User: The target is the bacterial protein NrdH-redoxin: MNDLVYPKILMYSRSFCSDCVRSKAFLDNNNIPYTEINILEDTKAQEKVISLNNGRATVPTIIINNSQKKIILSEPTDAELAKAISKLSLD
The starting binder is a nanobody: QVQLVESGGGLVQAGGSLRLSCVVSGSVSVILIMGWYRQAPGKQRELVAAINEGDDTKYVDSVKGRFTISKDNAKKTVYLQMNSLKPEDTADYFCNLRYLNPGNGNVWGQGTQVTVSS

Co-folded model of the target and the binder:
């Protein structure tokens, strides 16, 4: 029935990260599905985050994609995250 | 509580035009998609047109070139301009809103009947 499909959302995070807690709370409170990878527990994920952020292990790093577009956000505000999700909600 | 109020349906002769309106009432923080769906008797509800926050649009093939979706963010209103109407466009037309915050909302209007006579 519904034509809307949420974009695929992958969050690289770590423990003791206030920005990660904020972005997770936003997604959880809106019932938006996402996958979380803790970079302290996954060396390949940490290397990926470093490569995406010009040599820094910046978290949260959030990858949002649908069949045609991809948006990568580093430490977004809730407004920036919501806008990216909306832009990729129509596939 | 978010509600949708549709207007603009009615009876029109083939080749004519109608403009549907859907007004969003209530508090909504982020709109993902607004759209128009239709359902003819004995058929499944189908997407007619949709528009997202960035003004990207999508149309079912049968209405391309004839129908135009647009929005007015200040009035929290979405429109469907329907031109060159055909009898096969006869259906109940429903507004749909997909929104964020609070919660993940998927809200439907009550529907407005469009009847196109030959």
């Amino acid at each position: 029935m519904n034509d809307l499909v949420y974009p695929k959302i992958l969050m690289y995070s770590r423990s003791f990260c206030s920005d990660c807690v904020r972005s997770k709370a936003f997604l959880d409170n809106n019932n938006i599905p996402y996958t979380e990878i803790n970079i302290l527990e996954d060396t390949k994920a940490q290397e990926k985050v470093i490569s995406l952020n010009n040599g820094r292990a910046t978290v949260p790093t959030i990858i949002i994609n649908n069949s045609q577009k991809k948006i990568i956000l580093s430490e977004p505000t809730d407004a920036e995250l919501a806008k990216a999700i909306s832009k990729l909600s129509l596939d | 509580q978010v509600q949708l109020v549709e207007s603009g349906g009615g009876l029109v002769q083939a080749g004519g035009s109608l403009r549907l309106s859907c007004v969003v009432s209530g508090s909504v923080s982020v709109i993902l998609i607004m759209g128009w769906y239709r359902q003819a008797p004995g058929k499944q509800r189908e997407l007619v047109a949709a528009i997202n926050e960035g003004d990207d649009t999508k149309y079912v093939d049968s209405v391309k070139g004839r129908f135009t979706i647009s929005k007015d963010n200040a009035k929290k209103t979405v429109y469907l301009q329907m031109n060159s109407l055909k009898p096969e466009d006869t259906a109940d037309y429903f507004c749909n809103l997909r929104y964020l915050n609070p919660g993940n909302g998927n809200v439907w209007g009550q529907g407005t009947q469009v009847t196109v006579s030959s």
Where does the nanobody sit?

Reply: NrdH-redoxin is a small redox protein that supplies electrons to ribonucleotide reductase. The nanobody's CDR1 and CDR2 lie mostly against the target's helix residues Ala82 and Ser86 and its C-terminal tail, Ser89 to Asp91. CDR2 also reaches target Lys69, while CDR3 meets target Asn2, Leu4, Tyr6, Asn30 and Ile32. Numbers count sequentially along each chain. The structures, and whether each change helps or hurts binding, are computational predictions that no measurement has confirmed.

User: Step 1 makes three mutations in the starting design: N52R in CDR2, and R98S and N101D in CDR3. What happens?

Reply: Together they are expected to reduce affinity, so the baseline stays. Binder Asn52 packs on target Leu90, Arg98 hydrogen-bonds to Asn2 and packs on Asn2 and Leu4, and the backbone of Asn101 hydrogen-bonds to Asn30. The variant's pose is too uncertain to show what replaces these contacts. One plausible factor is that Ser98 is too short to reach as Arg98 does.

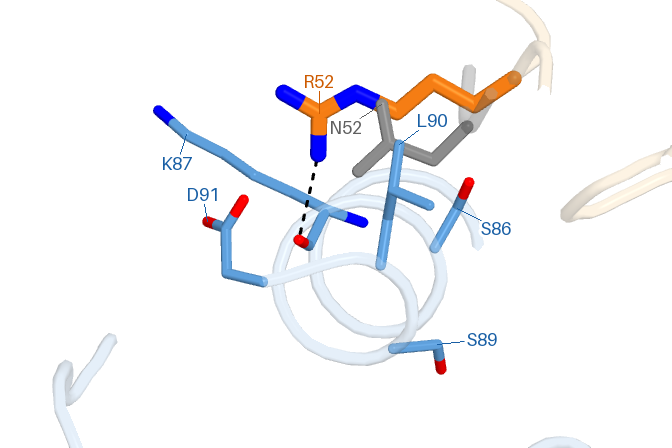
N52R, with target Ser86, Lys87, Ser89, Leu90 and Asp91; the old side chain is gray, the new one orange and the target blue. Here and below, any dashes link polar atoms that lie close in one sampled model; the text follows the consensus of the predictions, so the two can differ.

User: Step 2 tries V28I in CDR1 with L100I and G103N in CDR3.

Reply: This set is predicted to be tolerated, with almost no change, and the baseline is kept. Val28 has no steady contact with the target, and Gly103 only grazes Asn29 and Asn30. Leu100 does more, packing on Asn30 and Ile32. The new contacts can't be read with confidence, but isoleucine is as greasy as leucine and similar in size, which may be why position 100 accepts it.

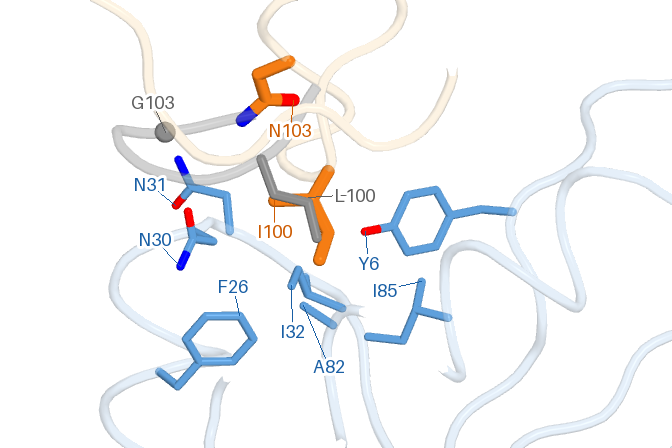
L100I and G103N, with target Tyr6, Phe26, Asn30, Asn31, Ile32, Ala82 and Ile85.

User: Step 3 combines L32I in CDR1, A50G in CDR2 and N104G in CDR3.

Reply: By the score it is neither superior nor inferior to any real degree, so the baseline doesn't move. Ile32 keeps Leu32's packing and backbone hydrogen bond at target Ser86 and adds packing on Tyr6. Residue 50 lightly touches Leu90 either way. Asn104 loses its hydrogen bond to Tyr6, but the backbone of Gly104 gains one to Asn30. Leu100 also picks up Phe26 and Ala82, so gains and losses may roughly cancel.

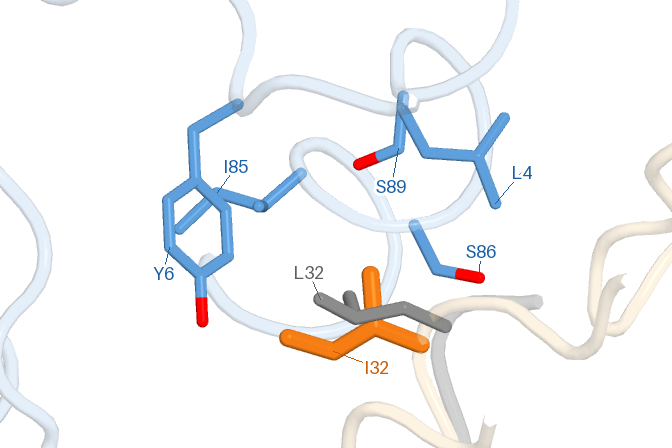
L32I, with target Leu4, Tyr6, Ile85, Ser86 and Ser89.

User: Step 4 returns to two positions from step 1, with N52D and R98A.

Reply: The pair is inferior by the score and is not carried forward. At stake are the same contacts as before: Asn52 on target Leu90, and Arg98 on Asn2 and Leu4. No reliable pose shows what the new residues do. Alanine has neither the length nor the charge of arginine, a likely handicap, though the two mutations can't be separated.

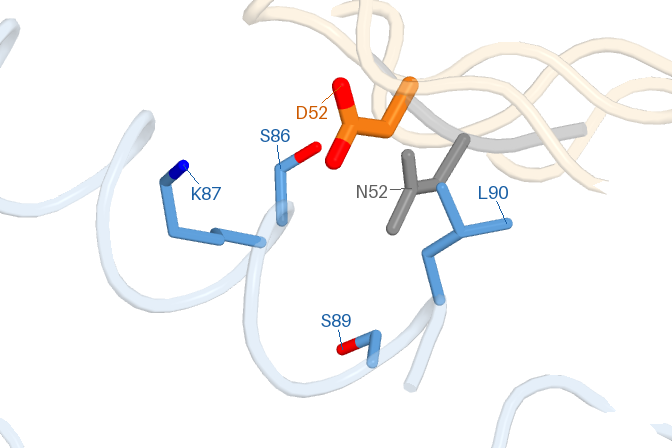
N52D, with target Ser86, Lys87, Ser89 and Leu90.

User: Step 5 pairs I33V in CDR1 with E53G in CDR2.

Reply: This is predicted to be strongly advantageous, and both mutations join the baseline. Val33 actually packs on less, keeping target Ser89 but losing Leu4 and Leu90. Glu53 only brushed Lys83 and Ser86, whereas Gly53 forms backbone hydrogen bonds with Ser86. Glycine has no side chain, which may let the loop come closer. The two mutations were not tested apart.

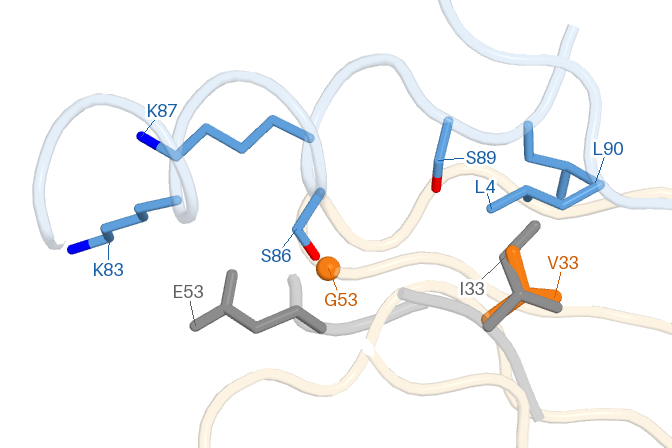
I33V and E53G, with target Leu4, Lys83, Ser86, Lys87, Ser89 and Leu90.

User: On that new baseline, step 6 makes L100D and N101S in CDR3.

Reply: They are predicted to be severely damaging, and the baseline holds. Leu100 now packs on target Asn30, Ile32 and Ala82, while Asn101 merely grazes Asn30. The variant gives no dependable pose. A charged aspartate is a poor match for the nonpolar Ile32 and Ala82, which probably matters more than the change at the lightly used position 101.

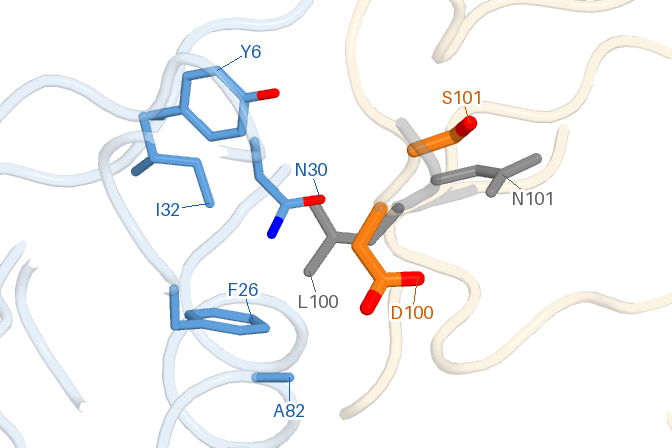
L100D and N101S, with target Tyr6, Phe26, Asn30, Ile32 and Ala82.

User: Step 7 revisits both positions with L100H and N101Y.

Reply: Affinity is again expected to be much reduced, and neither mutation is kept. The contacts at risk are those of step 6, and the new ones remain unclear. Histidine is aromatic but more polar than leucine, so it may suit this partly greasy patch less well. Tyr101 could contribute too.

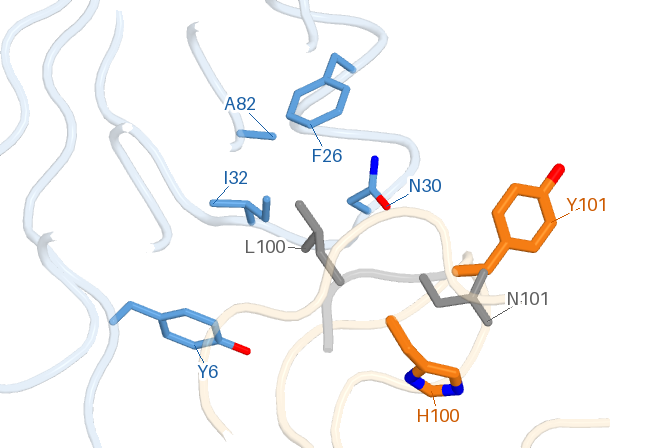
L100H and N101Y, with target Tyr6, Phe26, Asn30, Ile32 and Ala82.

User: Step 8 puts I31D and L32E in CDR1 and G54A in CDR2.

Reply: The trio is far inferior by the score, so the baseline stands. Leu32 packs on target Tyr6 and Ser86 and hydrogen-bonds to Ser89 through its backbone; Glu32 has no steady contact. Asp31 packs on Ala82 but loses Ile31's backbone hydrogen bond to Ser86. Residue 54 makes only light contact before and after. The whole pose shifts, and Gly53 loses its backbone pairing with Ser86. Swapping greasy side chains for acids is a likely cause.

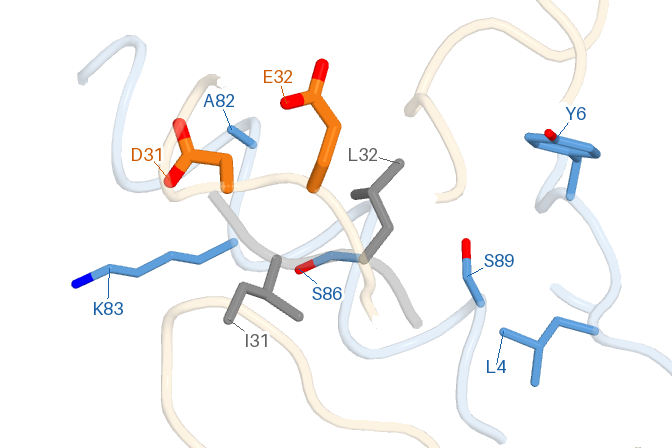
L32E and I31D, with target Leu4, Tyr6, Ala82, Lys83, Ser86 and Ser89.

User: Step 9 changes D56S in CDR2, and N101P and G103A in CDR3.

Reply: The set is predicted to be advantageous, and all three mutations enter the baseline. Asp56 gives up a salt bridge with target Lys69, and Ser56 only skims Lys69 and Leu90. Pro101, like Asn101, lightly touches Asn30. Ala103, however, packs on Asn30 and Asn31, where Gly103 had no steady contact. Val33 and Arg98 also regain packing on Leu4. Alanine's small added side chain may help, but no single mutation can claim the gain.

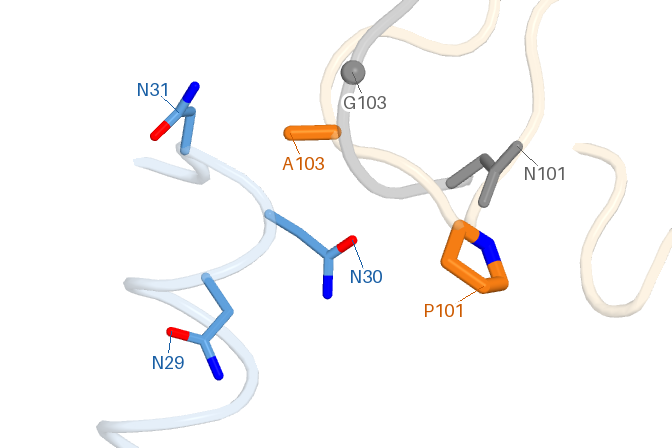
G103A and N101P, with target Asn29, Asn30 and Asn31.

User: Step 10 introduces two large aromatics, I51Y in CDR2 and L100W in CDR3.

Reply: Affinity is expected to fall, and the baseline is unchanged. Residue 51 barely meets target Leu90 in either form. Trp100 leaves Asn30 and packs on Phe26, Asp78, Ala79 and Ala82, and several hydrogen bonds to Ser86 appear nearby. Yet Ala103 loses its packing on Asn30 and Asn31, and Leu32 loses Leu4. Tryptophan's bulk may be disturbing its neighbours, so more contacts at one residue need not mean a better interface.

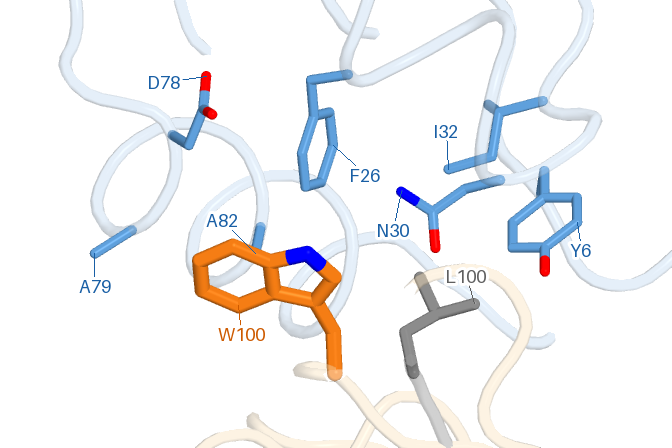
L100W, with target Tyr6, Phe26, Asn30, Ile32, Asp78, Ala79 and Ala82.

User: Step 11 makes L100E and P101S.

Reply: This pair is predicted to be highly damaging and is dropped. In the baseline, Leu100 packs on target Asn30 and Pro101 just touches it. The variant's contacts can't be trusted. Glutamate's charge may be costly where leucine offers a nonpolar surface, although the loss of Pro101 could also play a part.

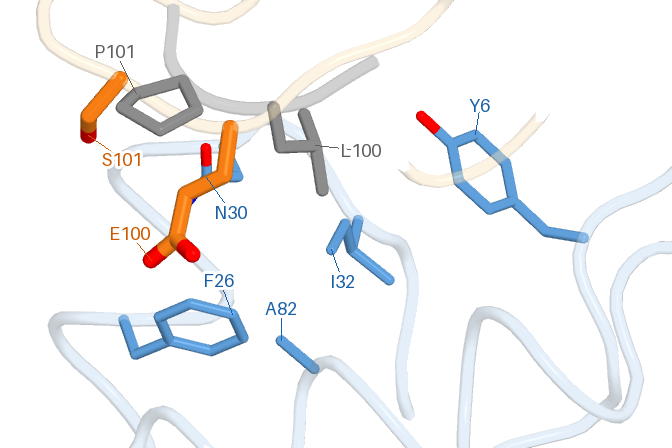
L100E and P101S, with target Tyr6, Phe26, Asn30, Ile32 and Ala82.

User: Step 12 stays in CDR2 with N52T and K58R.

Reply: Together they are far inferior by the score, leaving the baseline as it was. The side chain of Asn52 hydrogen-bonds to the backbone of target Lys87 and packs on Leu90, where Lys58 packs as well. What the new residues touch is uncertain. Threonine lacks asparagine's amide group, so it may not replace that hydrogen bond.

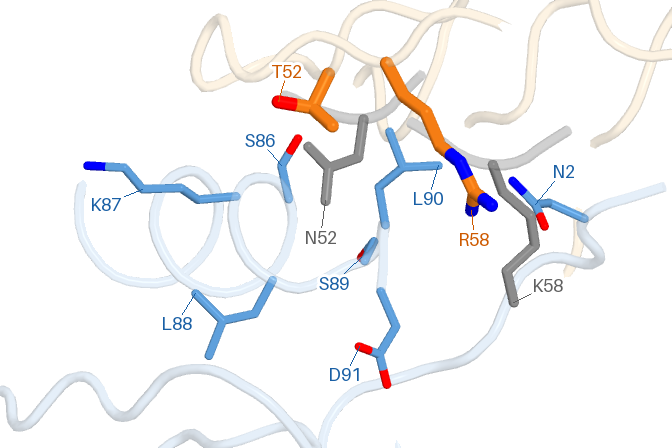
N52T and K58R, with target Asn2, Ser86, Lys87, Leu88, Ser89, Leu90 and Asp91.

User: Step 13 makes N96L and N106K, both in CDR3.

Reply: The pair is expected to enhance affinity, and both mutations are carried forward. Neither position had a steady contact before; Leu96 now just touches target Asp3, and Lys106 still has none. Elsewhere, Val33 packs on Asp3, while Asn52 packs on Lys87 and hydrogen-bonds to the backbone of Ser86. The direct contacts don't explain the gain.

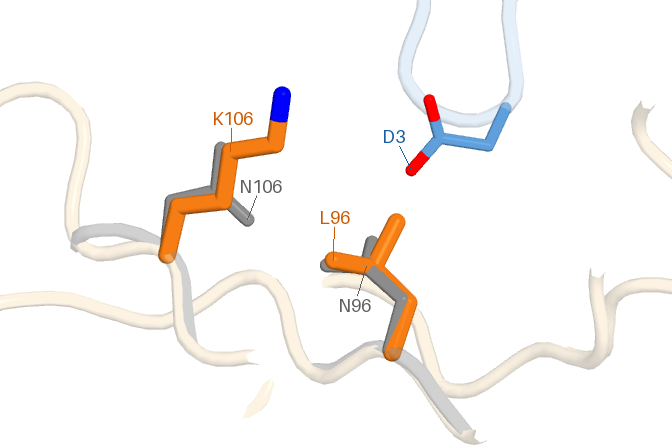
N96L and N106K, with target Asp3.

User: Step 14 combines L32I with G53E, which puts back the starting design's glutamate.

Reply: It is predicted to be very damaging, and the baseline remains. Leu32 packs on target Leu4, Tyr6 and Ser86 and has a backbone hydrogen bond to Ser89; Gly53 pairs with Ser86, backbone to backbone. The new pose is unreliable. Since L32I was tolerated within step 3's set, the bulk of Glu53 is the likelier problem, though the backgrounds differ.

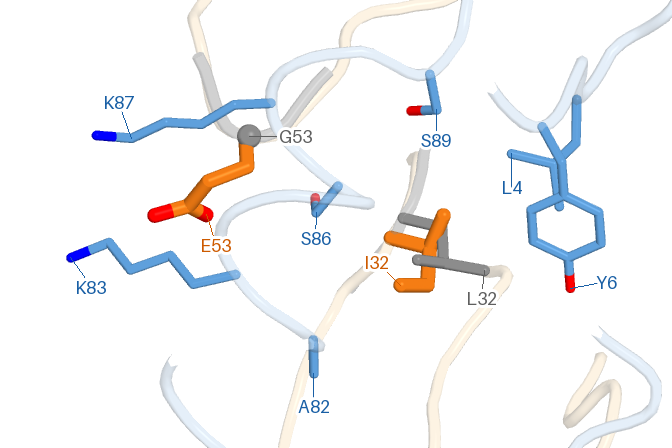
L32I and G53E, with target Leu4, Tyr6, Ala82, Lys83, Ser86, Lys87 and Ser89.

User: Step 15 tries P102V and A103N in CDR3.

Reply: A large loss of affinity is expected, so neither is adopted. Val102 packs on target Tyr6 and Asn31, where Pro102 barely met Asn30. Asn103 keeps Asn31 but loses Asn30. Farther away, Leu47 loses its packing on Asp3 and Asn52 its hydrogen bond to the backbone of Ser86. Those losses may contribute, but the contacts don't fully account for so large a drop.

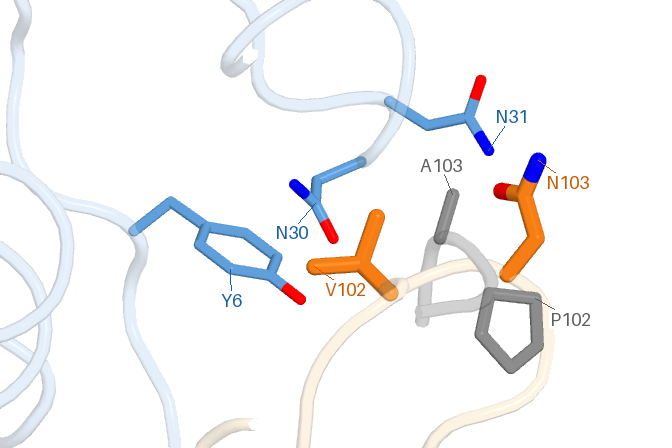
A103N and P102V, with target Tyr6, Asn30 and Asn31; the old binder is laid onto the new pose.

User: Step 16 makes G54D in CDR2 and L100P in CDR3.

Reply: The result is predicted to be strongly damaging, and the baseline is retained. Gly54 lightly touches target Lys69, Ser86 and Lys87, and Leu100 packs on Asn30. No clear pose emerges for the variant. Asp54 might have been expected to suit the nearby lysines, so charge doesn't explain the result; proline's smaller, more rigid side chain may serve position 100 poorly.

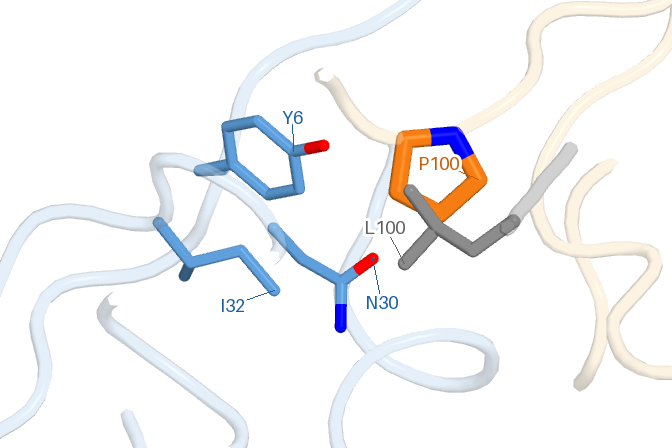
L100P, with target Tyr6, Asn30 and Ile32; the variant is laid onto the earlier design's pose.

User: Which design comes out best?

Reply: The baseline from step 13, predicted to be far better than the start. It carries I33V, E53G, D56S, N96L, N101P, G103A and N106K.
The final sequence: QVQLVESGGGLVQAGGSLRLSCVVSGSVSVILVMGWYRQAPGKQRELVAAINGGDSTKYVDSVKGRFTISKDNAKKTVYLQMNSLKPEDTADYFCLLRYLPPANGKVWGQGTQVTVSS

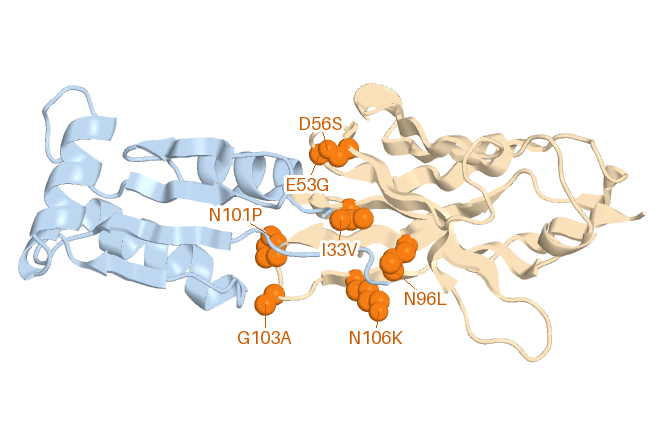
The whole final complex, with the target pale blue, the binder pale orange and the side chains that differ from the start as orange spheres.

User: So what does this target want from a binder?

Reply: The predictions favor a compact CDR2 against target Ser86 to Leu90. Gly53 pairs with Ser86, and glutamate there ranks lower in both comparisons. Asn52 hydrogen-bonds to the backbone of Ser86 and Lys87; arginine, aspartate and threonine all sit in weaker-ranked sets.

In CDR1, positions 32 and 33 call for aliphatic side chains. Leu32 packs on Leu4, Tyr6 and Ser86, and Val33 on Asp3, Leu4, Ser89 and Leu90. Isoleucine at 32 is tolerated in one set but not in another, and the set with glutamate does badly.

In CDR3, position 100 favors a medium-sized aliphatic residue beside Asn30. Leucine stays and isoleucine is about equal, while sets with aspartate, glutamate, histidine, proline or tryptophan all rank lower. Arg98 forms a salt bridge with Asp3, and the sets that shorten it lose ground. A small Ala103 suits Asn30 and Asn31.

The things to avoid are acids at 32 and 100, bulk at 53 and a shortened 98. The salt bridge from Asp56 to Lys69 seems dispensable, since Ser56 can hydrogen-bond to that lysine instead. Because every step changed at least two residues, these are leanings for single positions, not proof.